Shaping a nanobody against an archaeal ribosomal-protein-alanine N-acetyltransferase

An arginine projects from a strand of this acetyltransferase, placing a positive charge just along the chain from a run of hydrophobic residues. The starting nanobody meets it with two aspartates.

Target sequence: MKSNRITIRSVHESEIMEMLSMLAEEGIYHNEELYVLLYESYPDLMIVAEREGSLLGFVVGALSTEDSGRILVLFVRRDYRGMGIGKRLLREVIRRMVTIYGVKEITLEVHEKNETAIKLYEEFGFRKVKKLHGYYNGEDGWLMVKKIMP

Starting nanobody: EVQLVESGGGLVQPGGSLRLSCAASGRIDSTDYMGWYRQAPGKGRELVAGIIGPRSYTGYADSVKGRFTISRDNAKNTLYLQMNSLRPEDTAVYYCAFEGTAIDVGYSGDNQYWGQGTLVTVSS

Predicted starting complex, target first:
């Protein structure tokens, strides 16, 4: 395989600061303790796309209950969008929620104007179930849910 | 939007106890982050304890392990810090913090909120 292959894998603890730095480039300043606690709680649900040691994107998940997963962040660097990386990350976090944690449903929230993400989520069987009025600083969003068939 | 109001600070002798409370209101998910931070005079704000999720995954600064306990009542949206065996070094303004865990990058901003703080003074 060529050395430029993109790998989808669990994050290494040492890469958490790189994840935070990537978010900071987008103006999102999550505190470090939040990500440390998420990693300690759900290390298998912090999944990165990387190439030659550089992170290109990531997905972060958590459990809301024993039966319900929540996708918290799905992010791909601007220069690497349109290459199917977001789709691969989404596929893997869903697979792990089902196979490792046995969830019966997966939820997420999405801004109503994020049409690209909504279309991707619908492709994976998520459906809009509730309008979230003012959820994003006065702008609306959607709660989307994927049911996991037995 | 989230509003945070701390209470329970005060003056206490070394070895004493205090219980801090933080009443949170607004749009709060049970998986969102809440934490206690403190700022002593002349120092930066530092983590004391954090908690996420309905299963109460917690983290503590080394300086408070075994003496402080963070807890969260999701029904009341209230965060607690039980502080035992207090020392003069624990003197600080204690701040409650909230951070929404879910974001839609490129469409949402930070979802971080802080209380105004409550003073704890540990002095003989």
């Amino acid at each position: 395989m060529k050395s430029n292959r993109i790998t989808i894998r669990s994050v290494h603890e040492s890469e958490i600061m790189e994840m935070l730095s990537m978010l900071a480039e987008e103006g999102i300043y999550h505190n470090e303790e939040l990500y440390v606690l998420l990693y300690e709680s759900y290390p298998d649900l912090m999944i990165v796309a990387e190439r030659e040691g550089s992170l290109l994107g990531f997905v972060v998940g958590a459990l809301s209950t024993e039966d319900s997963g929540r996708i918290l962040v799905l992010f791909v660097r601007r220069d690497y969008r349109g290459m199917g990386i977001g789709k691969r990350l989404l596929r893997e976090v869903i697979r792990r929620m089902v196979t490792i944690y046995g969830v019966k449903e997966i939820t997420l929230e999405v801004h109503e104007k994020n049409e690209t993400a909504i279309k991707l989520y619908e492709e994976f069987g998520f459906r809009k179930v509730k309008k979230l009025h003012g959820y994003y600083n006065g702008e609306d969003g959607w709660l989307m849910v994927k049911k996991i068939m037995p | 939007e989230v509003q945070l109001v701390e209470s329970g600070g005060g003056l206490v002798q070394p070895g004493g106890s205090l219980r801090l409370s933080c009443a949170a209101s607004g749009r709060i998910d049970s998986t969102d982050y809440m934490g206690w931070y403190r700022q002593a005079p002349g120092k930066g704000r530092e983590l004391v304890a954090g908690i996420i999720g309905p299963r109460s995954y917690t983290g503590y600064a080394d300086s408070v392990k075994g003496r402080f306990t963070i807890s969260r009542d999701n029904a009341k949206n209230t965060l607690y810090l039980q502080m035992n065996s207090l020392r003069p070094e624990d003197t600080a303004v204690y701040y409650c913090a909230f951070e929404g865990t879910a974001i839609d990058v490129g469409y949402s901003g930070d979802n971080q909120y802080w209380g105004q703080g409550t003073l704890v003074t540990v002095s003989s």

Numbering is sequential along each chain, without an antibody scheme. All structures and outcomes here are computed, not measured, with each mutation's effect inferred from how favorable its predicted interface looks.

The arginine is the target's R70, paired with D29 and D32 of the binder's CDR1. CDR2 lies against the target helix carrying L37, L38 and S41, while CDR3 reaches past L72 and V73 toward H111 and N114.

The first round combines Y57L in CDR2 with T101D and I103L in CDR3, and ranks far lower than the start. Originally, Y57 rests on the target's S41, T101 on L34 and L72, and I103 among L23, I28, H30 and V73. The variant has no reliable pose. A carboxylate between two leucines is a plausible liability, but the three changes cannot be separated.

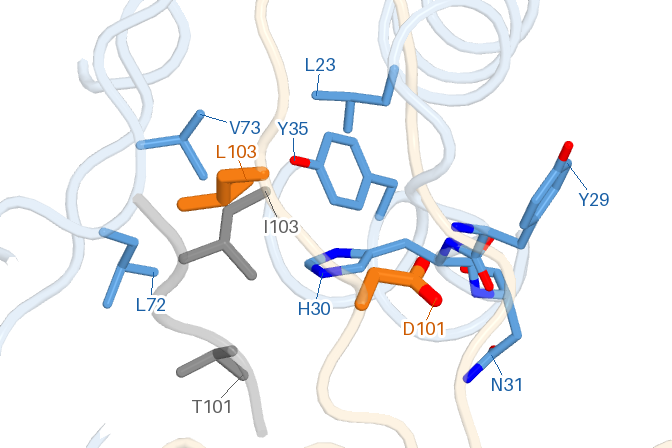
I103L and T101D overlaid on the earlier pose near target L23, H30, L72 and V73, with old side chains gray, new ones orange and target residues blue. Each close-up shows one of several predicted models, with close polar atoms joined by dashes; some don't hold up in repeat predictions, and the text doesn't count them.

Next, D29S, T101V and A102H together score far below the start. D29S gives up a salt bridge to the target's R70, T101V removes a hydroxyl, and A102H puts a ring where a methyl touched the target's L72. Again the complex cannot be modelled with confidence, so lost charge and crowding are only guesses.

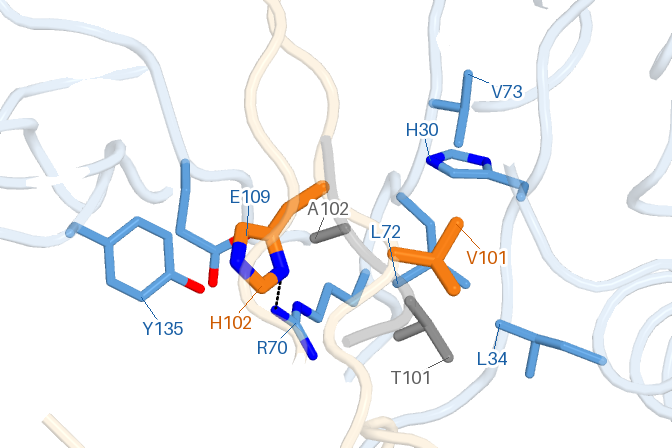
T101V and A102H beside target L34, R70, L72 and E109.

G100R, in CDR3, is predicted to boost binding. The glycine only grazed the target's H30, whereas the arginine lies against Y135, an aromatic partner well suited to its long, flat-ended side chain. Nearby, binder N111 gains a hydrogen bond to H30, while binder S108 and D110 lose contacts. This becomes the best design so far.

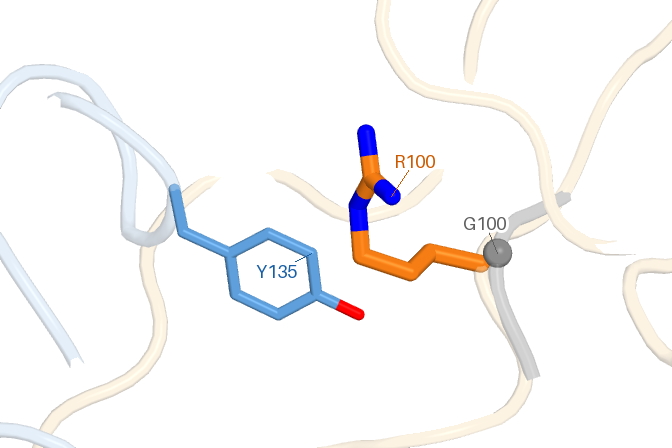
G100R with target Y135.

S30T with A102S is predicted to be neutral. In CDR1, the threonine turns a marginal contact with the target's S64 into a hydrogen bond to its backbone. The serine stays against the target's L72 and adds a hydrogen bond to E109. These bonds may merely repay the cost of displacing water, and neither mutation is kept.

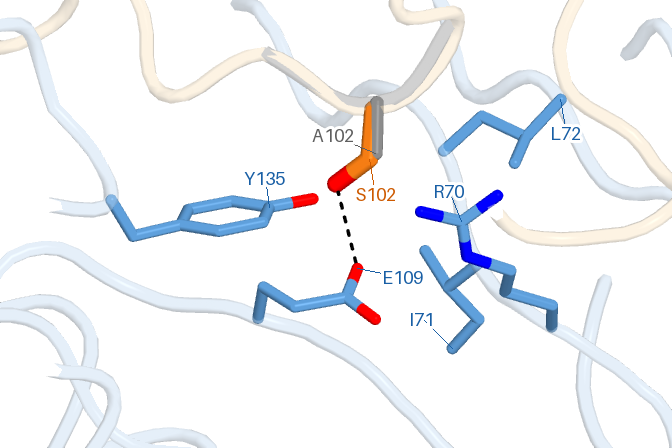
A102S near target R70, L72 and E109.

With I103V, predicted binding is reduced. Valine preserves the backbone hydrogen bond to the target's L72 and the packing on I28, H30 and V73, but, one carbon shorter, it no longer reaches L23. The pocket is probably less well filled, and isoleucine stays.

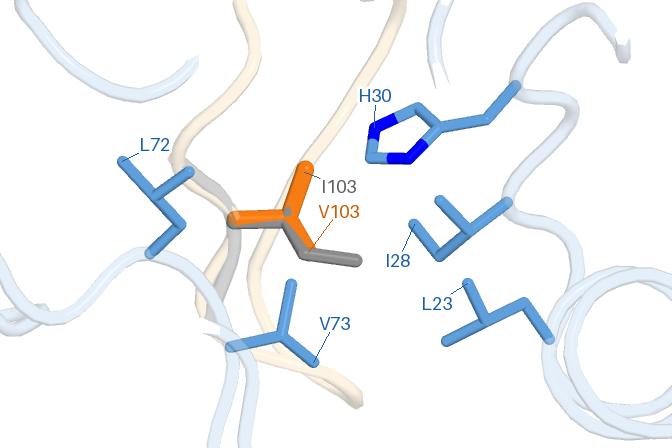
I103V among target L23, I28, H30 and V73.

G109N leaves predicted binding unchanged. The asparagine settles against the target's N137, which the CDR3 glycine hardly reached, and binder D29 is no longer close to the like charge of target E109. Neither difference registers in the ranking, so glycine is retained.

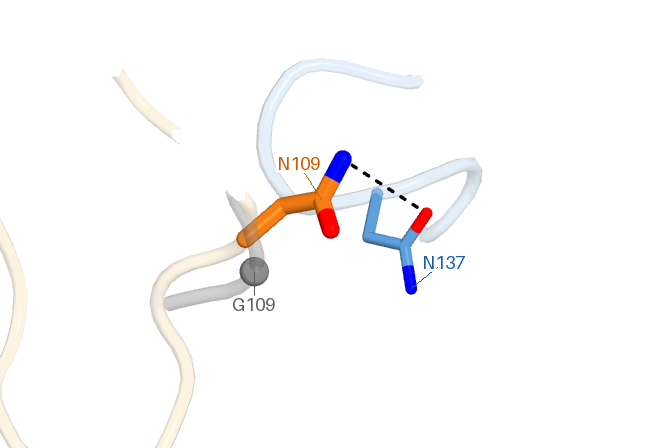
G109N next to target N137.

Y57Q and D104T together rank far lower than the best design so far. Glutamine still touches the target's S41, though without an aromatic face. D104 hydrogen-bonded to the target's H111 backbone and to N114, and packed on Y136. Threonine keeps the first bond but trades the N114 bond for one to Y136, and binder V105 comes off target E26. The aspartate's charge and geometry may matter, although the lost tyrosine could contribute too.

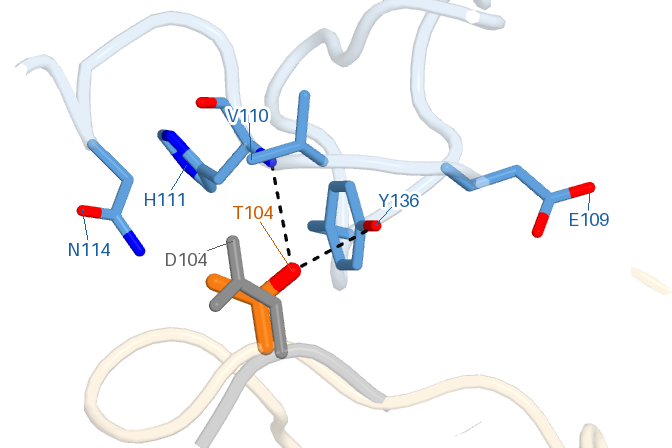
D104T among target H111, N114 and Y136.

The following round pairs G59L with I103V and scores above the best design so far. In CDR2, leucine fills the space over the target's E33 and L37 that glycine left almost empty. V103 again falls short of target L23, and binder D104 picks up target V110. Since I103V alone was deleterious in this same background, the gain most likely comes from the leucine covering the helix. Both mutations are carried forward.

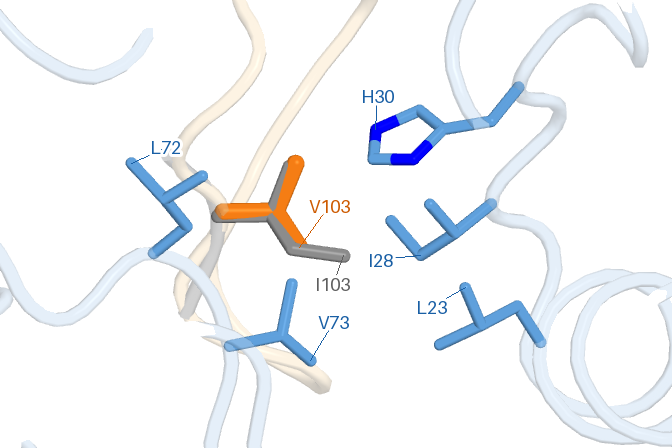
I103V with target L23, I28, L72 and V73.

L59G plus A102S is predicted to diminish binding. The serine again bonds to the target's E109, but the restored glycine largely uncovers E33 and L37. Binder V103 also loses target H30, and D104 loses V110, despite a few new contacts from CDR1 and E99. As A102S was tolerated in its earlier pairing, the missing leucine is the likelier cause, and L59 stays.

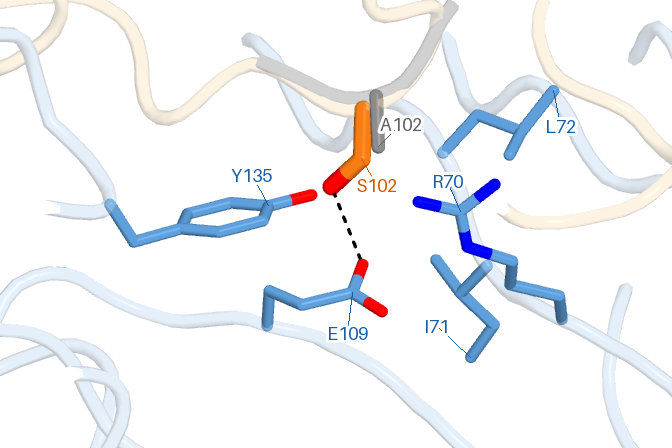
A102S alongside target I71, L72 and E109.

Q112N, at the end of CDR3, also ranks lower. Both amides hydrogen-bond to the backbone of the target's Y29, so the contacts do not explain the drop. The shorter side chain may make that bond less comfortably.

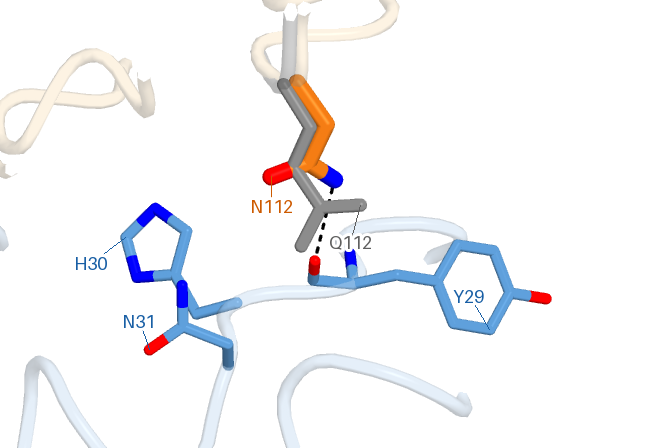
Q112N by target Y29, H30 and N31.

The combination of P54E, E99H and D104Y is predicted to be strongly deleterious. In CDR2, P54 sat on the target's L63 and S64, whereas glutamate finds no lasting partner. H99 keeps the bond to the target's N31 backbone but loses the one E99 made to its side chain. Y104 gives up the H111 bond and lies against target L74 and A117. The pose shifts, taking binder A102 off L72 and V103 off I28 and H30. The bulky tyrosine may displace the loop, but it is not tested alone.

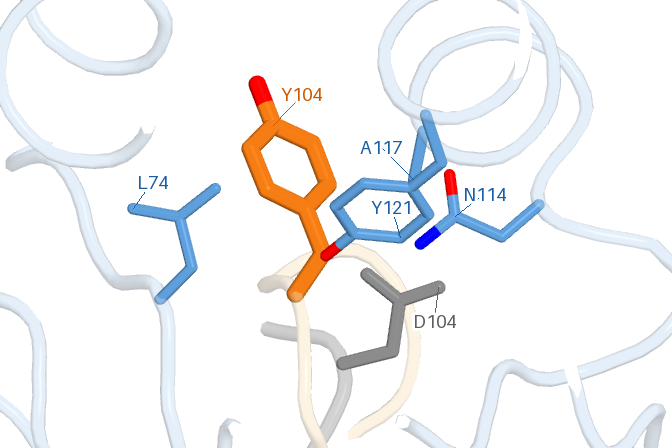
D104Y near target L74, N114 and A117, with the old binder laid onto the new pose.

Y57W scores below the best design so far. Tryptophan keeps the tyrosine's contact with the target's S41 and extends to Y42, so contacts alone give no reason for the loss. A larger ring is evidently not enough here.

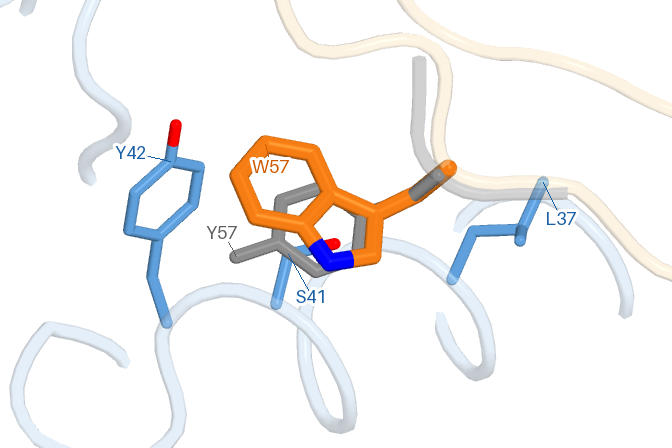
Y57W against target L37, S41 and Y42.

With R27Y, P54H and D104G, predicted binding is reduced. In CDR1, Y27 keeps the arginine's contact with target Y135, removes a like charge near K130, touches L132 and bonds to E109. H54 spreads from the target's L63 and S64 to T65 and E66, making hydrogen bonds, and binder R55 forms a salt bridge with E66. G104, however, loses the aspartate's bonds to target H111 and N114. That loss may outweigh the many additions, and none of the three is kept.

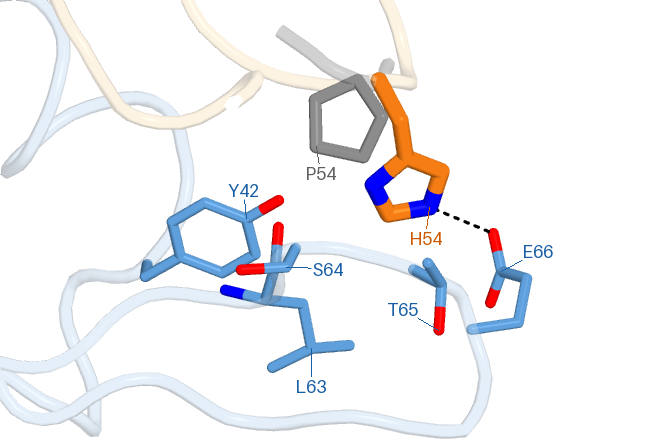
P54H along target L63, S64, T65 and E66.

Together, T31S, A102S and N111L rank higher. S31 keeps the threonine's hydrogen bond to the target's R70 but stops packing on S64. S102 exchanges contact with target L72 for a bond to E109, and L111 lies against the target's H30 ring, to which asparagine had hydrogen-bonded. Binder D29 now bonds to S64, P54 reaches T65, and R55 pairs with E66. The smaller S31 may let the neighboring loops settle, but no single mutation can be credited. All three are adopted.

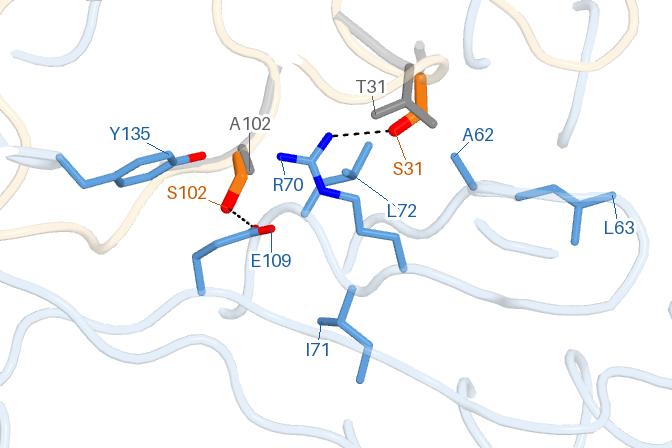
T31S and A102S near target A62, R70, L72 and E109.

G50L, in CDR2, scores far below the best design so far. The glycine just brushes the target's L37, and with leucine no dependable pose emerges. Binder Y33, I52 and L59 already surround L37, so there may be no room for another side chain.

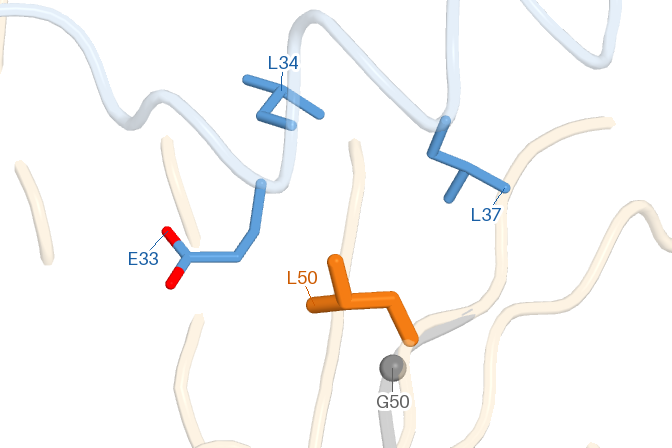
G50L facing target E33, L34 and L37.

The best design overall carries T31S, G59L, G100R, A102S, I103V and N111L. It ranks far higher than the start, and its interface is predicted with confidence.

Final nanobody: EVQLVESGGGLVQPGGSLRLSCAASGRIDSSDYMGWYRQAPGKGRELVAGIIGPRSYTLYADSVKGRFTISRDNAKNTLYLQMNSLRPEDTAVYYCAFERTSVDVGYSGDLQYWGQGTLVTVSS

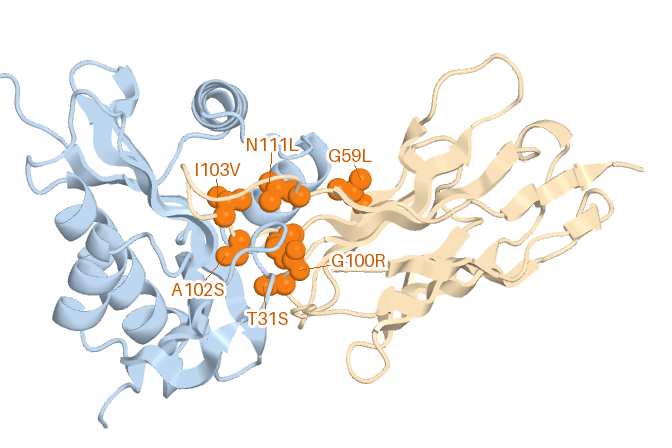
The final complex, with the target pale blue, the binder pale orange and side chains that differ from the start shown as orange spheres.

The predictions favor a binder that covers the target's helix around L34 and L37 with hydrophobic side chains and meets R70 with carboxylates, here binder D29 and D32. The clearest gains come from binder L59 over E33 and L37, and from R100 against Y135. In CDR3, position 103 bonds through its backbone to the target's L72 and favors a branched hydrophobe, with isoleucine ahead of valine in the one direct comparison. Binder E99 and Q112 hold the target's Y29 to N31 loop, and D104 bonds to H111 and N114. Every variant replacing D104 or T101 ranks lower, though always alongside other mutations. Small side chains at 31 and 102 and leucine at 111 are favored as a set.

The predictions argue against leucine at binder position 50, tryptophan at 57 and a shorter amide at 112. They also warn against trusting extra contacts for their own sake, since several variants add them and rank no higher.